Student: The target is a DUF1499 domain-containing protein from Oscillospiraceae.

Target sequence: MACERQLDFYLPVPVMDVFNYVASQKEIYKMKLAAVDRANFKVFFKHRANMLTWGEHITISFYDPQDGGCRIIVESKPAMATTLIDYGKNAENCNSVRQFILSSFNQPLNGQVR

Starting minibinder: DDYAFFEIPEDGGKYITIIIEKDKDKNKDDSKVYVYDDNGNKLMTFAEFKKKYAEKLKGIEIV

In silico complex, binder last:
């Protein structure tokens, strides 16, 4: 029912390297850094409102699958909980974060399903 | 747009969204900065929030 979207992906890069890199980014495309949770390995970004949406909150969670790699869950949801129509923006945000992370570590964009 | 947000864990294993207004032009006292939920409800001052949720805020860096 909510416009919330989520992506789950993996890359063969140690979790701390990926987390620290993402936490050091002031901005991913048009999504600006809002907070970092180092205890729970989460990074929070926000996308400001535009003509089509009220803005989005993006949460990136980092997990150690204990195989030398990093599992990432990206969630994008409307900044206002009452938003019912997002015009695909939350899915676009999730894909943009995935593309940024994978390309930053020279990973193929089509081979990340696990 | 002039706010920080993050999530904190609640009882029952789910997270709640916390929104903190920022005044980028002023060094406001924490007792005059307010915390909101994602429905726009004013919850408490940031000073009160930091005291109440001190344990859950360990490790959180607000940008």

Tutor: All the structures and effects we discuss are model predictions, untested by experiment.

Student: What does F6D/K58F/V63W do to the binder?

Tutor: It ranks far worse than the start, with no reliably placed complex. Originally, Phe6 rests against the target's Ala35 and Phe44, Val63 meets its Leu33 and Ala34, and Lys58 grazes its Ala39. Charge or extra bulk may suit these nonpolar surfaces poorly, but no single mutation can be blamed.

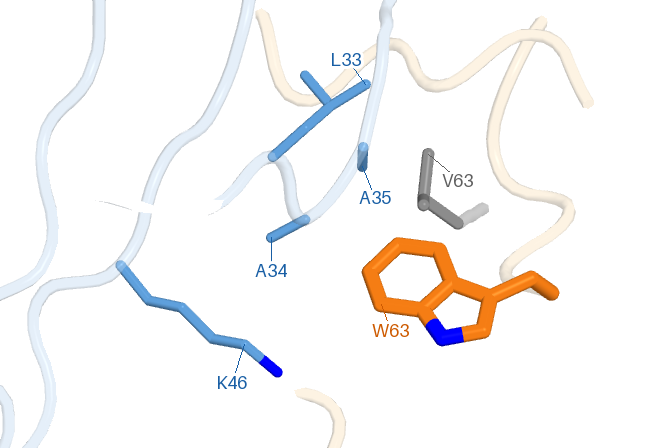
V63W overlaid on the earlier pose, with the old side chain gray, the new one orange, and target Leu33, Ala34, Ala35 and Lys46 blue. The close-ups each come from a single predicted structure, whose polar contacts are dashed; the text counts only contacts that most of the models share.

Student: What about Y3F?

Tutor: It scores below the start. Tyr3, in a binder loop, lies against the target's Lys46 and His57 and hydrogen-bonds to both. Phenylalanine keeps only the backbone bond to Lys46, suggesting that the hydroxyl holds the ring in place.

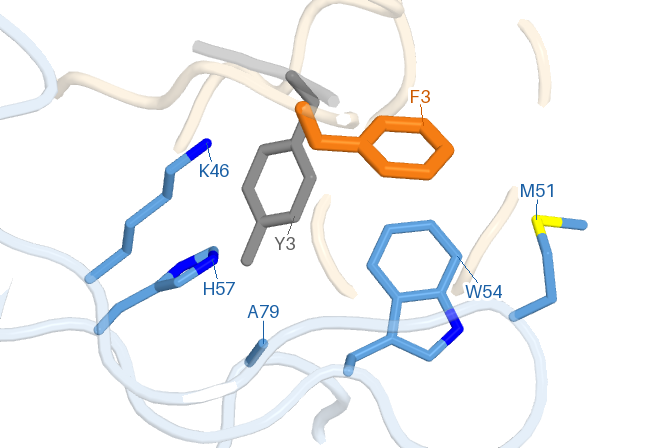
Y3F with target Lys46, Trp54 and His57.

Student: And Y15D, on the second strand?

Tutor: It is predicted to be tolerated, without gain, so the start remains the incumbent. Ring contact with the target's Lys42 becomes a salt bridge, while the binder's Glu7 loses its hydrogen bond to target Thr59. These changes may offset each other.

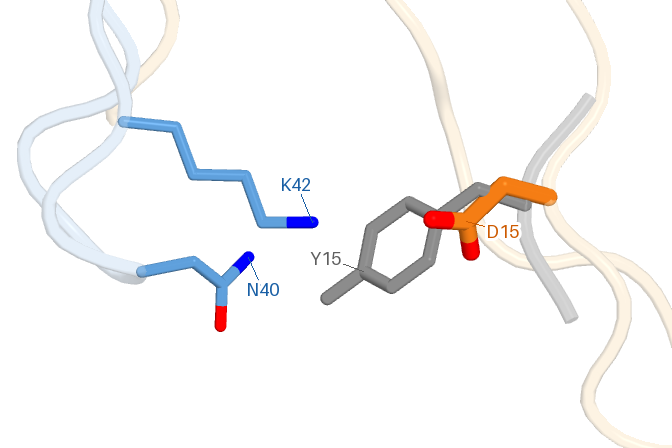
Y15D beside target Asn40 and Lys42.

Student: How does F5W fare on the first strand?

Tutor: It ranks better and becomes the incumbent. Like phenylalanine, Trp5 contacts the target's Ala34, Phe44, Phe45 and His57, but it trades Lys46 for Ile58 and hydrogen-bonds to the Phe45 backbone. A broad ring with an NH donor seems to suit this site, even though the bond from binder Glu7 to target Thr59 is lost.

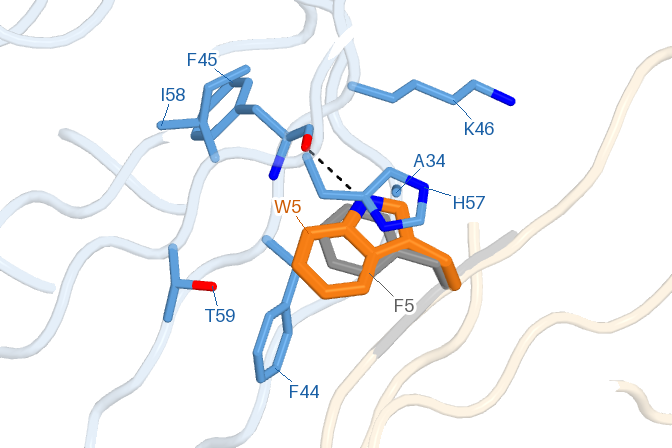
F5W among target Phe44, Phe45, His57 and Ile58.

Student: What happens with E61Y?

Tutor: It scores level with the incumbent and is not kept. This fifth-strand position loses its salt bridge and packing with the target's Arg38, but retains the main-chain hydrogen bond to target Val36. The backbone pairing may matter more than the charge.

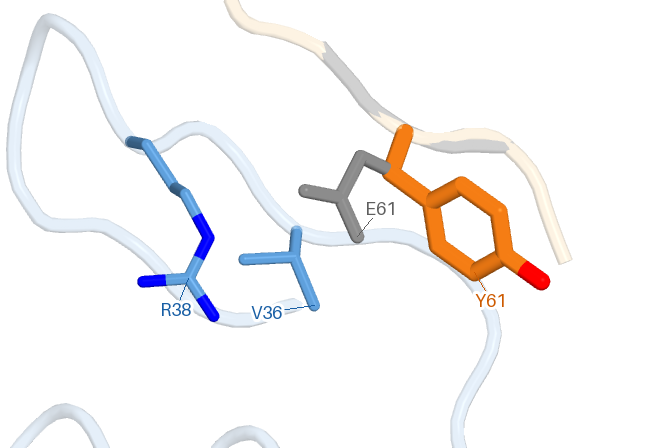
E61Y beside target Val36 and Arg38.

Student: And the step D2N/A4L/I62R?

Tutor: It is computed to be strongly unfavorable, leaving the binding mode uncertain. Asparagine removes the charge behind Asp2's salt bridge to target Lys46. Ala4 and Ile62 only brush the target around Ala34, where their replacements might crowd it, but the effects cannot be separated.

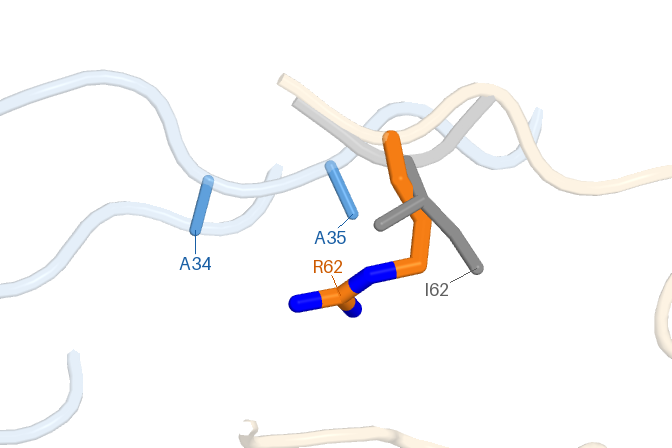
I62R near target Ala34 and Ala35.

Student: What comes of Y15W/D38R/E61Y?

Tutor: It scores above the incumbent, and all three mutations carry forward. Trp15 keeps contact with the target's Lys42 and also reaches its Asn40. The binder's new Arg38 finds no stable partner, losing aspartate's backbone bond to target Ala81, while Tyr61 still pairs with target Val36. E61Y alone is neutral, which points toward the other mutations or the combination.

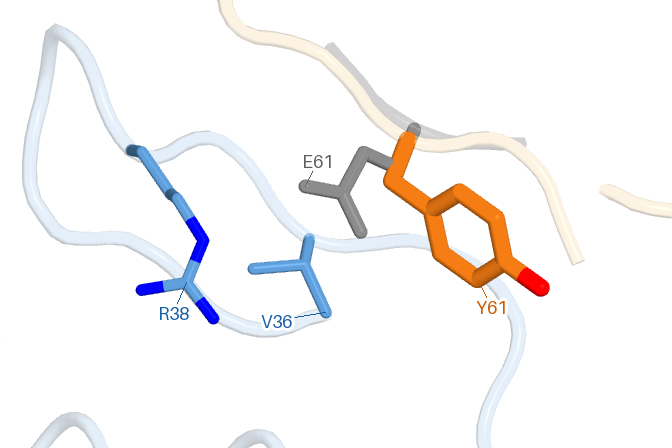
E61Y with target Val36 and Arg38.

Student: How about Y3E/W5Q/F6L?

Tutor: By the model, it is much less likely to bind. Hydrogen bonds to the target's Lys46, His57 and Phe45 survive, but packing shrinks: Glu3 loses it, Gln5 retains it only with target His57, and Leu6 only with target Phe44. Hydrogen bonds apparently cannot stand in for the aromatic surfaces.

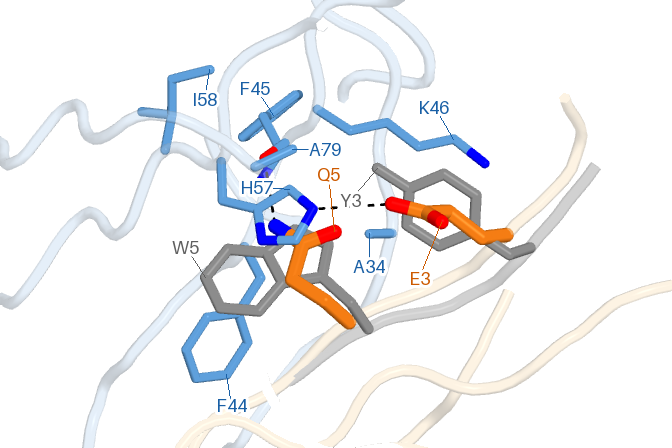
W5Q and Y3E with target Phe44, Phe45, Lys46 and His57.

Student: What does W5Y do?

Tutor: It ranks worse. Tyrosine still touches the target's Ala34, Phe44 and His57 and hydrogen-bonds to its Thr59, but loses Ile58 and Phe45, including the backbone bond. Its smaller ring and differently placed donor probably fit less well.

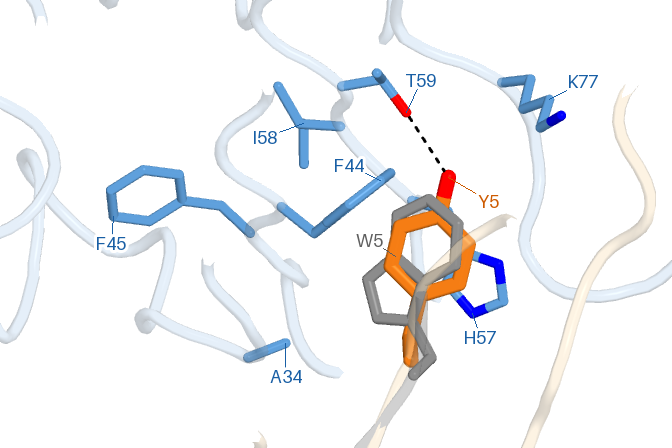
W5Y among target Phe44, Phe45, His57 and Thr59.

Student: And Y3E/W5I/E7A?

Tutor: That is predicted to be severely damaging, and no dependable pose emerges. It removes the Tyr3 and Trp5 rings from around target His57, along with Glu7's salt bridge to target Lys77. Any of these losses could contribute.

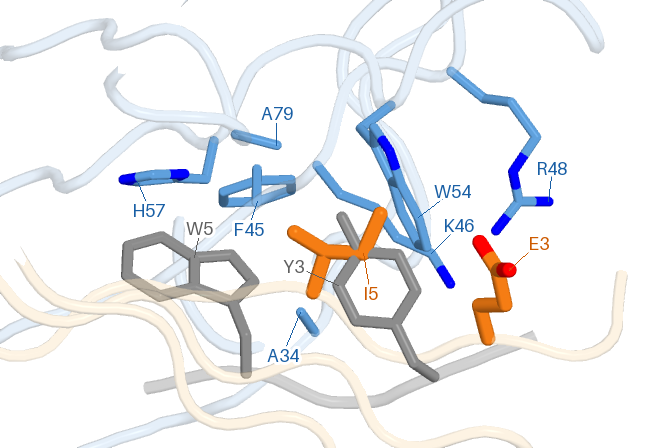
W5I and Y3E with target Phe45, Lys46 and His57.

Student: What about K32S?

Tutor: It ranks about the same, so Lys32 stays. Neither side chain at this loop position engages the target consistently. The binder's Arg38 gains contacts with target Pro78 and Met80 but approaches the target's positive Lys77, with no net benefit.

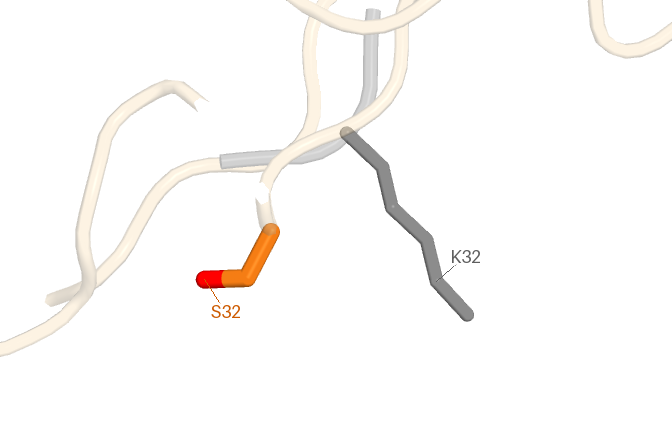
K32S, with the old binder overlaid on the new pose and no target residue near enough to draw.

Student: How does W5I do by itself?

Tutor: It scores below the incumbent. Isoleucine touches the target's His57 and Ala79, giving up tryptophan's other contacts and its bond to the target's Phe45 backbone. Binder Tyr3 also leaves His57 and bonds to the backbone of target Trp54, so the smaller residue seems to disturb its neighbors too.

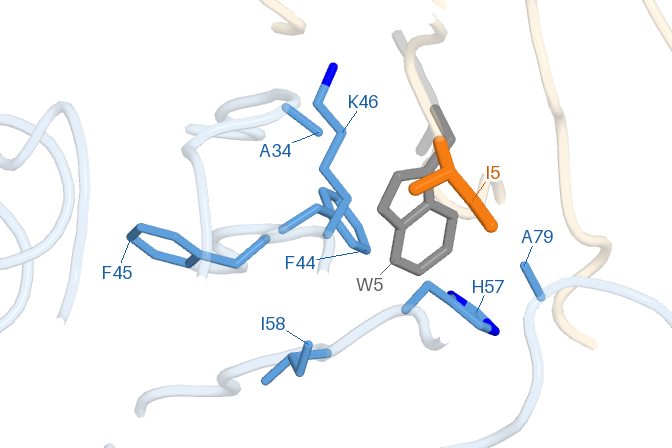
W5I among target Phe44, Phe45, His57 and Ala79.

Student: And I19S?

Tutor: It is computed to be unfavorable. Ile19, on the second strand, leans against the target's His57, which serine hardly reaches. Lost nonpolar support is a plausible cause, and new contacts from binder Arg38 do not make up for it.

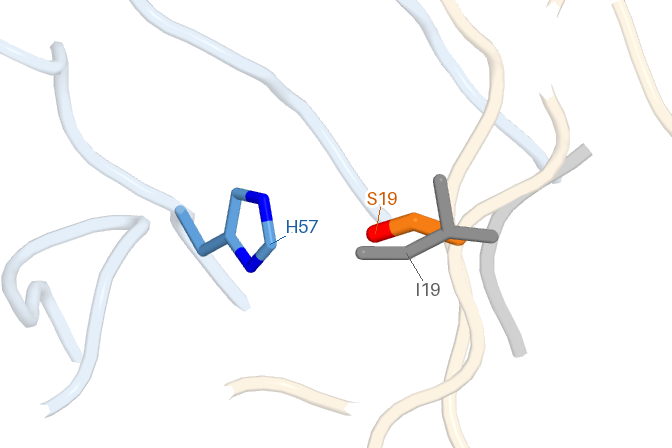
I19S beside target His57.

Student: What is the effect of A4R?

Tutor: It is predicted to be advantageous and joins the incumbent. Ala4 only skims the target's Ala34 and Lys46, and Arg4 has no lasting target contact, so direct interactions do not explain the gain. It may be indirect: binder Tyr3 now nestles against target Arg48 and Trp54 and bonds to the Trp54 backbone. In exchange, Tyr3 loses packing with target His57, and binder Phe6 with target Ala35.

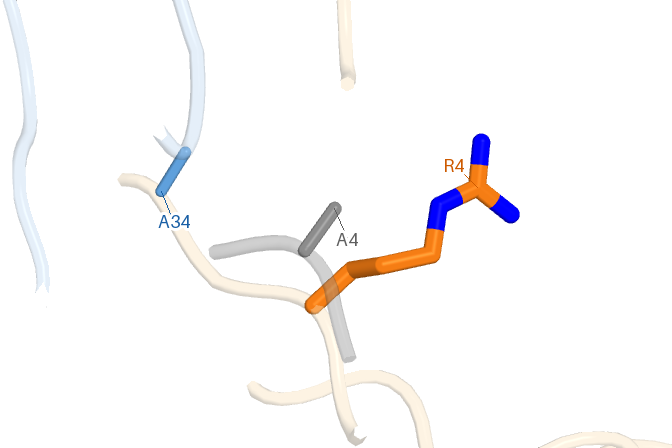
A4R near target Ala34.

Student: What does W5I do with Arg4 present?

Tutor: It ranks far worse, and the model cannot place the binder with confidence. The incumbent's Trp5 spans the target's Ala34, Phe44, Phe45, Lys46, His57 and Ile58. Isoleucine presumably cannot cover that area, and its side chain offers no hydrogen bond.

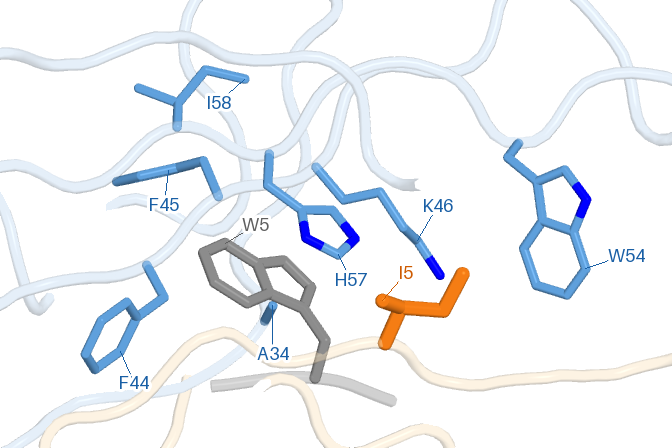
W5I overlaid on the earlier pose, with target Phe44, Phe45, Lys46 and His57.

Student: And W5V?

Tutor: It scores far below the incumbent, again without a trustworthy pose. Valine is smaller still and likewise lacks tryptophan's donor for the target's Phe45 backbone, so the same explanation likely applies.

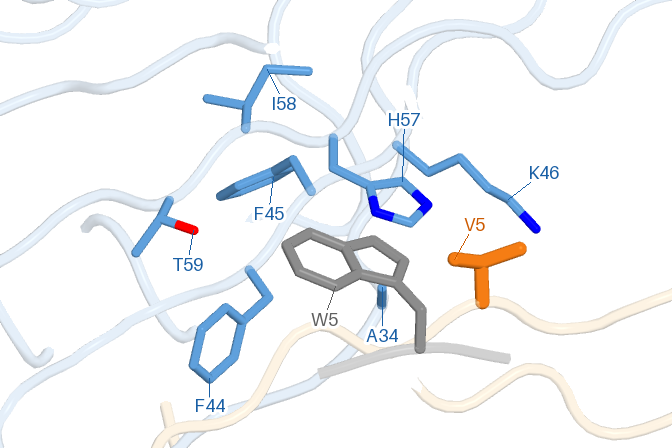
W5V overlaid on the earlier pose, with target Phe44, Phe45, His57 and Ile58.

Student: How does D2E/W5F/V63L compare?

Tutor: It is much less likely to bind, by the model, and its placement is unresolved. Phenylalanine gives up the indole NH. Glutamate lengthens a side chain that forms salt bridges with target Lys46 and Arg48, and leucine enlarges one against target Leu33 and Ala34. Each swap is conservative, and their shares of the loss are unknown.

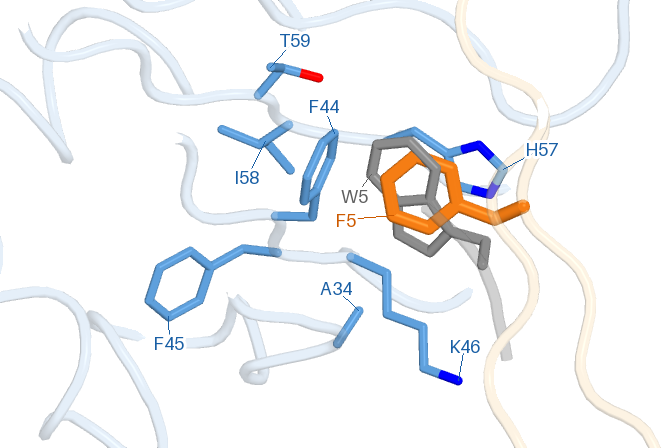
W5F among target Ala34, Phe44, Phe45 and His57.

Student: What about the step F6Y/E7D/T17S?

Tutor: It is computed to be highly unfavorable, with no well-defined complex. In the incumbent, Phe6 meets target Phe44, Glu7 reaches target Thr59 and Lys77, and Thr17 grazes target His57 and Lys77. An added hydroxyl or a shortened acid could upset this fit, though none of the mutations is isolated.

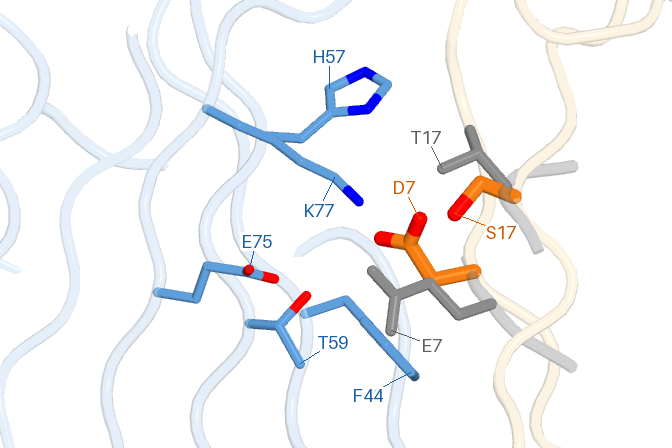
E7D and T17S overlaid on the earlier pose, with target Phe44, His57, Thr59 and Lys77.

Student: And N39L?

Tutor: It is predicted to be very damaging. Asn39, in a loop, lightly touches the target's Met80 and Ala81, while leucine makes no persistent contact. Elsewhere, binder Asp2 loses its salt bridges to target Lys46 and Arg48, binder Tyr3 shifts its packing from Arg48 to target His57, and binder Phe6 regains target Ala35. The local contacts explain little; asparagine may help shape the loop.

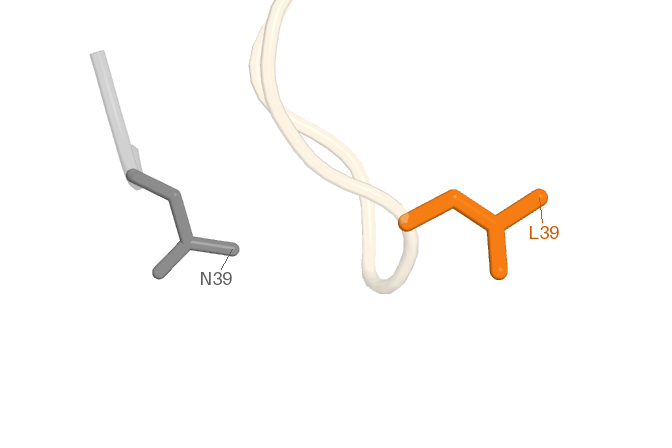
N39L, with the old binder overlaid on the new pose and no target residue near enough to draw.

Student: Which design ranks best overall?

Tutor: The one carrying A4R/F5W/Y15W/D38R/E61Y, which scores far above the start and has a confidently predicted interface.

Its sequence: DDYRWFEIPEDGGKWITIIIEKDKDKNKDDSKVYVYDRNGNKLMTFAEFKKKYAEKLKGIYIV

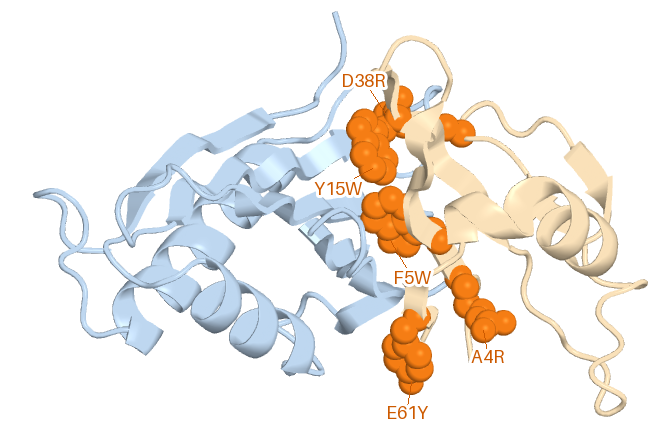
The whole final complex, with the target pale blue, the binder pale orange and side chains that differ from the start as orange spheres.

Student: So what does this target want from a binder?

Tutor: Most clearly, the predictions favor tryptophan at position 5, covering the target's Phe44 and His57 region and bonding to its Phe45 backbone. They also favor tyrosine at 3, whose hydroxyl can bond to His57, and a nonpolar side chain such as isoleucine at 19.

Around that core, the best design keeps Asp2 and Glu7 facing positive target residues, and Phe6 and Val63 on nonpolar ones, although these are only changed in combinations. Binder positions 59, 61 and 63 pair through their backbones with target Arg38, Val36 and Ala34. Arginine is favored at 4, probably indirectly, and the binder's Arg38 ends up against target Met80 and Ala81, with its own contribution unknown.

Positions 15, 32 and 61 tolerate the substitutions tried. The predictions argue against shrinking the binder's Trp5 or Ile19, removing the hydroxyl of Tyr3, or putting leucine at 39, however peripheral that position looks.